# A nanobody against a bacterial polymer-forming cytoskeletal protein

Target, a polymer-forming cytoskeletal protein or one domain of it: MQHGAHIGPSVVVKGDVSAREPITIAGRVEGTIDVSGQIVTIESGSQVHADITAAGIVVGGTIKGTLVAEDRIELRGSAEIDGDLTAPRVAVADGAILRGRVDIAGSRKADLARAS

Starting nanobody, numbered sequentially along the chain: QVQLQESGGGLVQPGGSLRLSCTASESIRRLIYMGWYRQISGKERELVARIMGLSTLADYSDSVKGRFTITRDNTKNTVYLQMNSLKRGDTAVYYCNATIAYSGSRKDIWGQGTQVTVSS

A model of the two together, with the target as the first chain:
Amino acid sequence: MQHGAHIGPSVVVKGDVSAREPITIAGRVEGTIDVSGQIVTIESGSQVHADITAAGIVVGGTIKGTLVAEDRIELRGSAEIDGDLTAPRVAVADGAILRGRVDIAGSRKADLARAS
Amino acid sequence: QVQLQESGGGLVQPGGSLRLSCTASESIRRLIYMGWYRQISGKERELVARIMGLSTLADYSDSVKGRFTITRDNTKNTVYLQMNSLKRGDTAVYYCNATIAYSGSRKDIWGQGTQVTVSS
Repeated sequence: MQHGAHIGPSVVVKGDVSAREPITIAGRVEGTIDVSGQIVTIESGSQVHADITAAGIVVGGTIKGTLVAEDRIELRGSAEIDGDLTAPRVAVADGAILRGRVDIAGSRKADLARAS
Repeated sequence: QVQLQESGGGLVQPGGSLRLSCTASESIRRLIYMGWYRQISGKERELVARIMGLSTLADYSDSVKGRFTITRDNTKNTVYLQMNSLKRGDTAVYYCNATIAYSGSRKDIWGQGTQVTVSS
């Protein structure tokens, strides 16, 4: 059984978080989060001031920063994001708040890339 | 601080081919896109081709689609631009670009550029 890392609700991390396994963040992170090839889950109640790069990003908490996902970003209804999103797919649940740009990567519409 | 080094530019006849390469001085963290822009004399810098992050997902401008191919060597921090069927309108300075997530926004890192000249 594969286990991921967990940053609990009372944990505060200031710095760079780097992993090659799934990470769940319920606490507070300031800096950067780089989870190569795996999913980062930001739980409701968390506060993340970080730029995040992962294969997938699932957001239920509060983020200020840029999100880059190789496969997809999912915003749950409790999500509140101030920053830009880049991914091939983005799913947004009712109630999610996003203030920023959404860049759907790998679009077959080259005109979108040229217009930007 | 990451630096980008281009190579492979030069003079070529219409219909010819060139291969550009761009190597980053170190692995790029928080990479959004890596690819190529060009500046045709008297015009604004424009996208040519880019690859998202560490994936194989690529965007091309309409003017180069079908003629240019962008690839990446995941082990060498290097992207390549294979330019086939070159036209005089492809004459430009070609710049390597890396776009990274930075402080809640985006930051561009640029190479110094390499001249491509297509002349009959």

Every structure and binding outcome described here came from computation, and none from measurement.

## CDR1 and the CDR3 backbone

The first candidate, Y33V in the nanobody's CDR1, was predicted to bind worse than the starting design, which served as the reference. Y33 had rested against target T86, D103 and A105 and hydrogen-bonded to D103. Valine lacks both the reach and the hydroxyl, which may be why no reliable binding pose emerged.

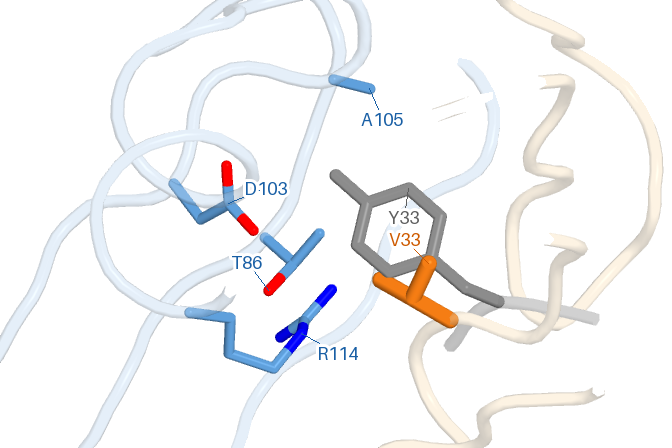
Y33V beside target T86, D103, A105 and R114, with the old side chain gray, the new one orange and target residues blue. These views use one predicted model apiece and draw its polar contacts as dashes; a bond that most other predictions lack is treated as absent in the text.

S105Y, in CDR3, was also disfavored by the calculation. S105 had formed a backbone hydrogen bond with target T66. Tyrosine could in principle do the same, but the candidate could not be placed with confidence, so its ring perhaps crowded this close approach.

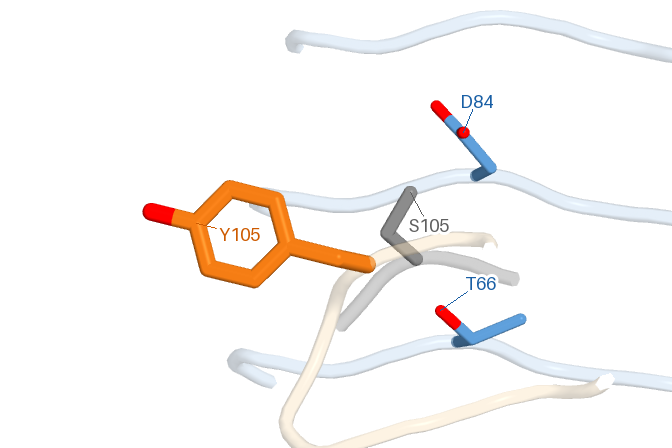
S105Y near target T66 and D84.

Together, R29Q, D59P and S105R were predicted to impair binding. R29 had formed a salt bridge with target D34, D59 had grazed target G106 and S107, and S105 had bonded to target T66. The new pose was uncertain, and the lost charge, the rigid proline and the bulky arginine could not be judged separately.

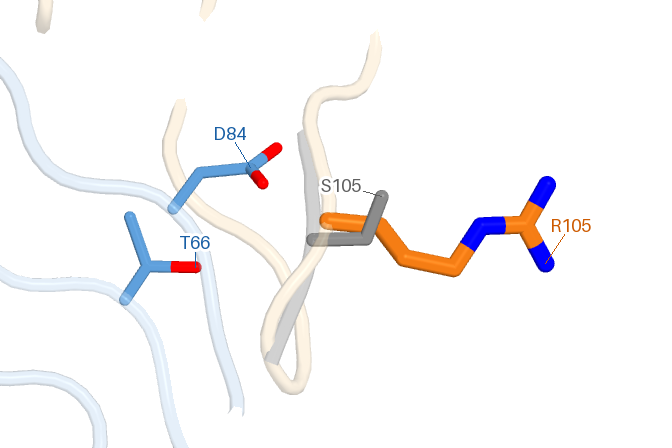
S105R near target T66 and D84.

The I32N candidate was expected to be a weaker binder, leaving the reference unchanged. In CDR1, I32 had lain against target V68 and T86. No dependable pose was found with asparagine, whose polar amide probably suited this largely nonpolar patch poorly.

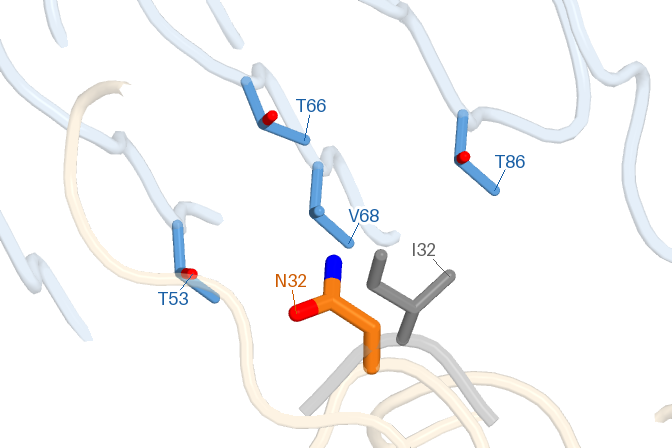
I32N, laid onto the earlier design's pose, with target T53, T66, V68 and T86.

## CDR3 along the target strands

G104Y was predicted to improve binding and became the reference. Y104 kept glycine's backbone hydrogen bonds to target D51 and T66, while its ring settled against target H49, A50 and G65 and its hydroxyl bonded to the H49 backbone. These additions apparently outweighed the loss of the salt bridge between binder R29 and target D34.

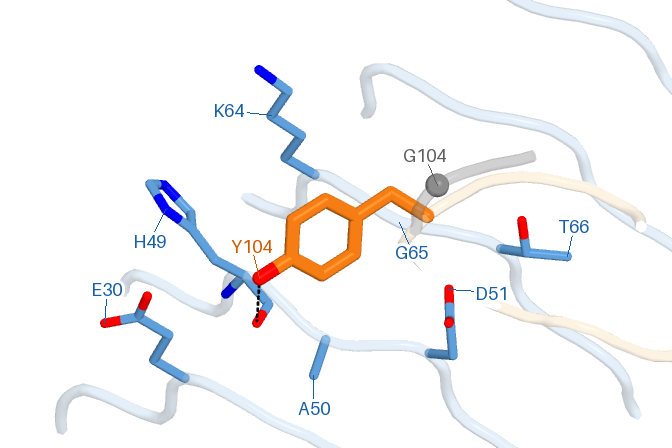
G104Y among target H49, A50, D51, G65 and T66.

The neighboring replacement S103R was computed to be favorable and was carried forward. Serine and arginine made the same backbone hydrogen bond to target D51, so the contacts did not explain the gain. A positive charge near that aspartate may have helped, although no salt bridge appeared.

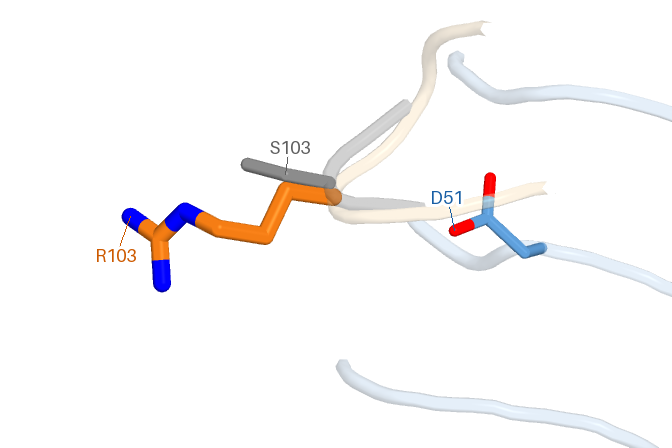
S103R beside target D51.

## CDR2 and the target loops

With M52V, the nanobody was predicted to bind far worse. M52 had spanned target T86, P88 and A105, whereas valine reached only A105. Binder Y33 also lost its packing and hydrogen bond with target D103, suggesting that the short, branched side chain unsettled the adjoining interface too.

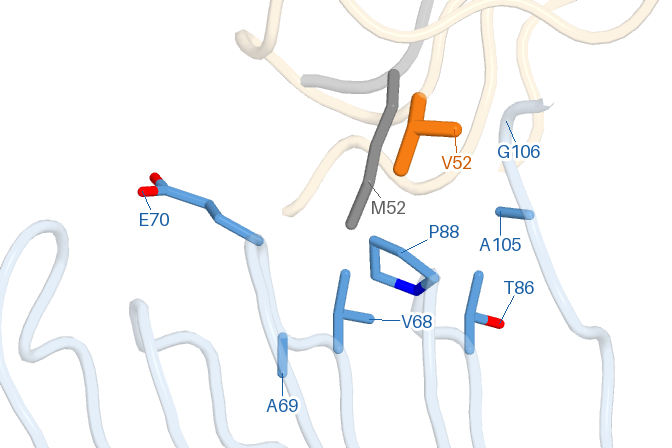
M52V with target T86, P88 and A105.

The combination of L57R, D59F and Y102L was strongly disfavored by the calculation. In the reference, L57 leaned on target P88, D59 hydrogen-bonded to the backbone of target G106 and S107, and Y102 only brushed target D51. The candidate had no reliable pose. Phenylalanine cannot supply aspartate's hydrogen bonds, but any of the three replacements could have been responsible.

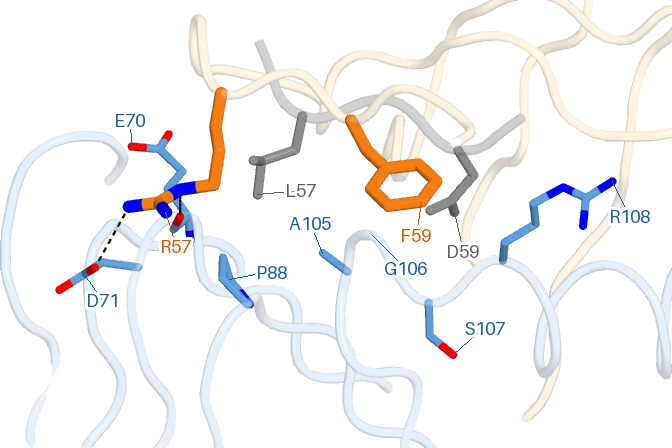
L57R and D59F near target P88, A105, G106 and S107.

## Side chains of CDR3 and CDR1

Y104F was computed to be unfavorable. Phenylalanine preserved the packing against target H49, A50 and G65 and the backbone bonds to target D51 and T66, but lost the hydrogen bond to the H49 backbone. Because the two residues differ only by a hydroxyl, this comparison suggested that the bond had value of its own.

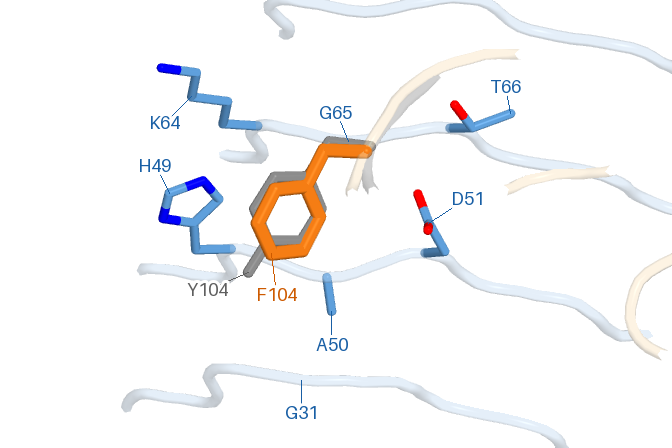
Y104F among target H49, A50, D51, G65 and T66.

Y102D was expected to give a much weaker binder. Y102 had made only glancing contact with target D51, yet with aspartate the complex could not be modelled confidently. Repulsion between the two carboxylates was one plausible cause, and a change in the shape of CDR3 was another.

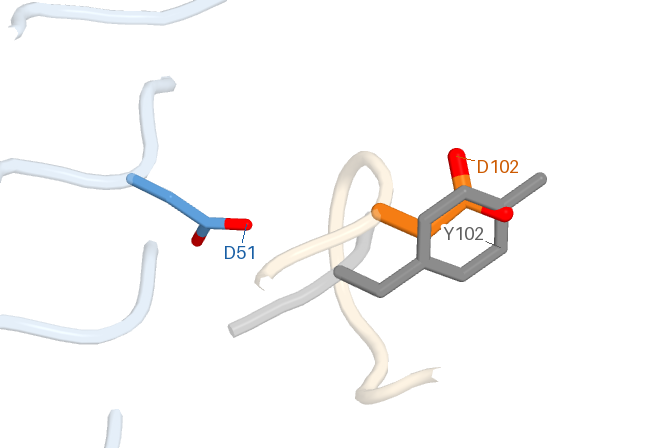
Y102D beside target D51.

In CDR1, R29Y was predicted to impair binding severely. R29 only skimmed target D34 in this reference, and tyrosine touched target T32 just as lightly. Such marginal contacts did not account for so large an effect.

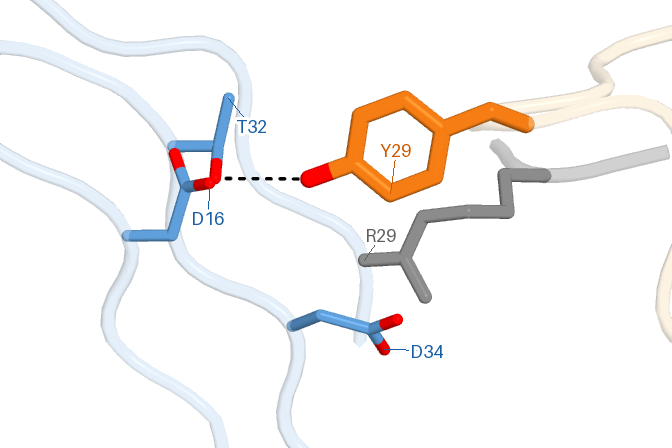
R29Y near target D16, T32 and D34.

A candidate carrying Y33F, A101L and Y104F was predicted to bind far worse. It lacked the hydroxyls that had bonded to target D103 and H49, and placed a larger residue where A101 had fitted against target D51 and T66. Its pose was unresolved. Y104F had been unfavorable alone, but the larger penalty suggested a further cost from one or both of the others.

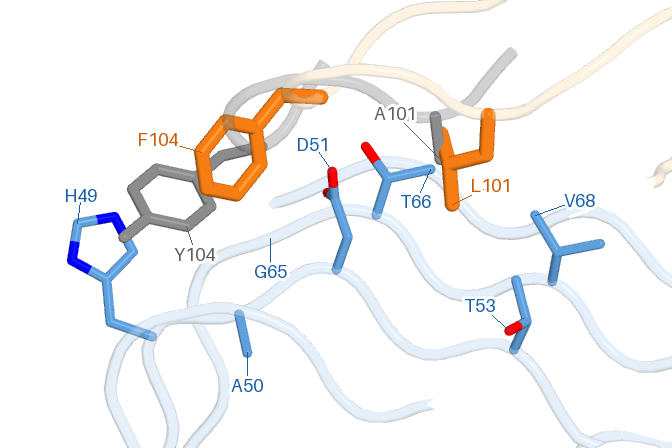
Y104F and A101L with target H49, D51, T53, T66 and V68.

## The surface around target P88 and A105

The calculation favored L57V, which joined the reference. Leucine had contacted target P88, while valine met both P88 and A105. Binder M52 also gained contacts with target A69 and A87, so the shorter side chain may have let CDR2 sit closer.

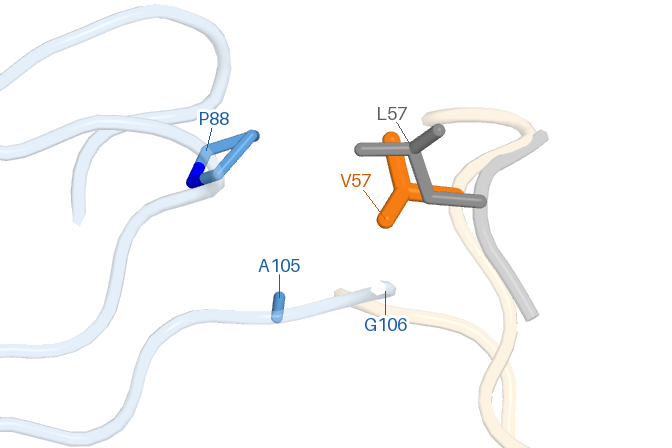
L57V beside target P88, A105 and G106.

R30G, M52Y and S55F were jointly computed to be unfavorable. Y52 lay against target V68, E70, T86, P88 and A105 and hydrogen-bonded to the backbone of A69 and T86. F55 reached target E70, where serine had made no lasting contact, and binder R106 met target D84. However, G30 gave up arginine's contact with target T32, binder V57 left target P88 and A105, and binder R50 lost its salt bridge to target D103. The new contacts apparently did not repay these losses, though no single replacement could be blamed.

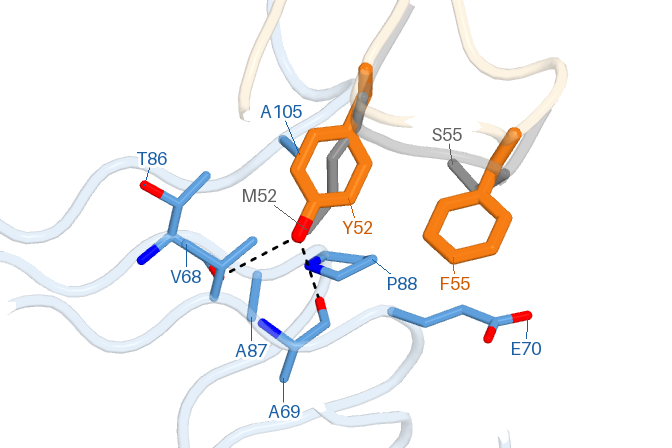
M52Y and S55F with target V68, A69, E70, T86 and P88.

Combining Y33F, A101L and R103W was predicted to impair binding greatly. The replacements removed the hydroxyl that had bonded to target D103, added bulk beside target D51 and T66, and took away a positive charge near D51. No trustworthy pose resulted. Both candidates containing Y33F and A101L fared very poorly, casting suspicion on that pair without separating them.

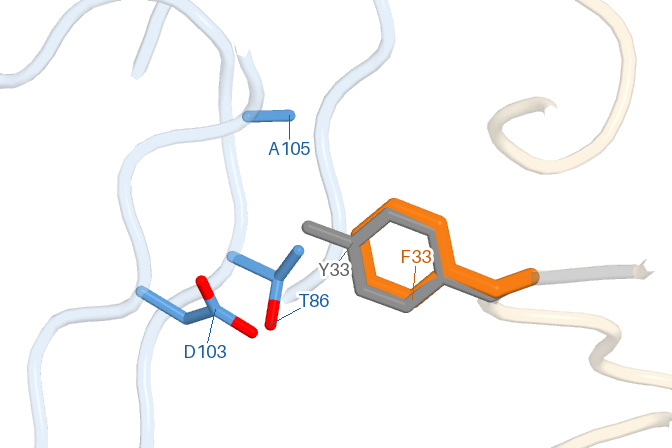
Y33F beside target T86, D103 and A105.

The candidate with M52L, L54G and T99E was expected to be a stronger binder and became the reference. L52 kept methionine's contacts with target P88 and A105 and exchanged those with A69, T86 and A87 for E70. Position 54 only grazed target E70 before and after. In CDR3, E99 formed a salt bridge with target R114, where threonine had lacked a steady partner. That charge pair was a plausible contributor, but its effect was not isolated.

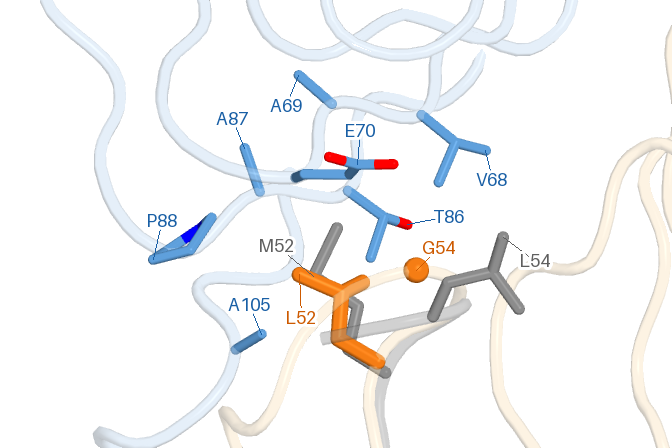
M52L and L54G with target A69, E70, T86, P88 and A105.

## The whole interface

The best design overall carried M52L, L54G, L57V, T99E, S103R and G104Y. It was predicted to bind far better than the starting nanobody, with a confidently modelled interface.

Final nanobody: QVQLQESGGGLVQPGGSLRLSCTASESIRRLIYMGWYRQISGKERELVARILGGSTVADYSDSVKGRFTITRDNTKNTVYLQMNSLKRGDTAVYYCNAEIAYRYSRKDIWGQGTQVTVSS

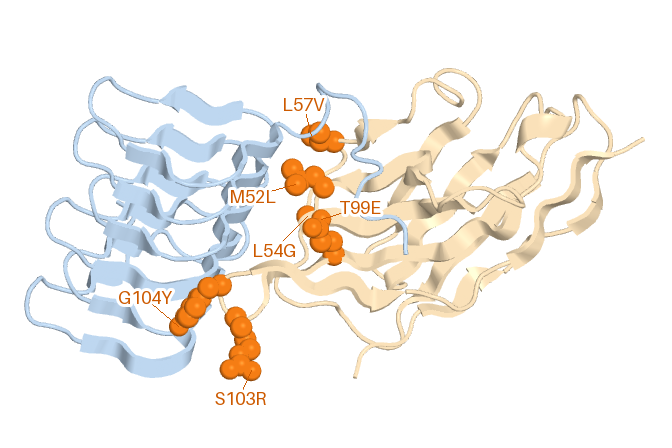
The final complex, with the target pale blue, the binder pale orange and side chains that differ from the start as orange spheres.

The predictions favored a CDR3 whose residues 103 to 105 made backbone hydrogen bonds with target D51 and T66. Tyrosine suited binder position 104, supplying both a ring for packing and a hydroxyl for the backbone of target H49. Around it, the preferred binder residues were tyrosine at 102, arginine at 103 and the small serine at 105. Support for alanine at 101 and for glutamate at 99, opposite target R114, came only from combined replacements.

In CDR1, the calculation favored nonpolar I32 against target V68 and T86, Y33 bonded to target D103 and, for unclear reasons, R29. In CDR2, it favored aliphatic side chains over target P88 and A105, with valine at 57 and the longer methionine or leucine at 52. The changes to avoid, by these predictions, were shortening binder position 33 or 52 to valine, making 32 polar, placing an acid at 102 or a bulky ring at 105, and adding new contacts at the expense of established ones.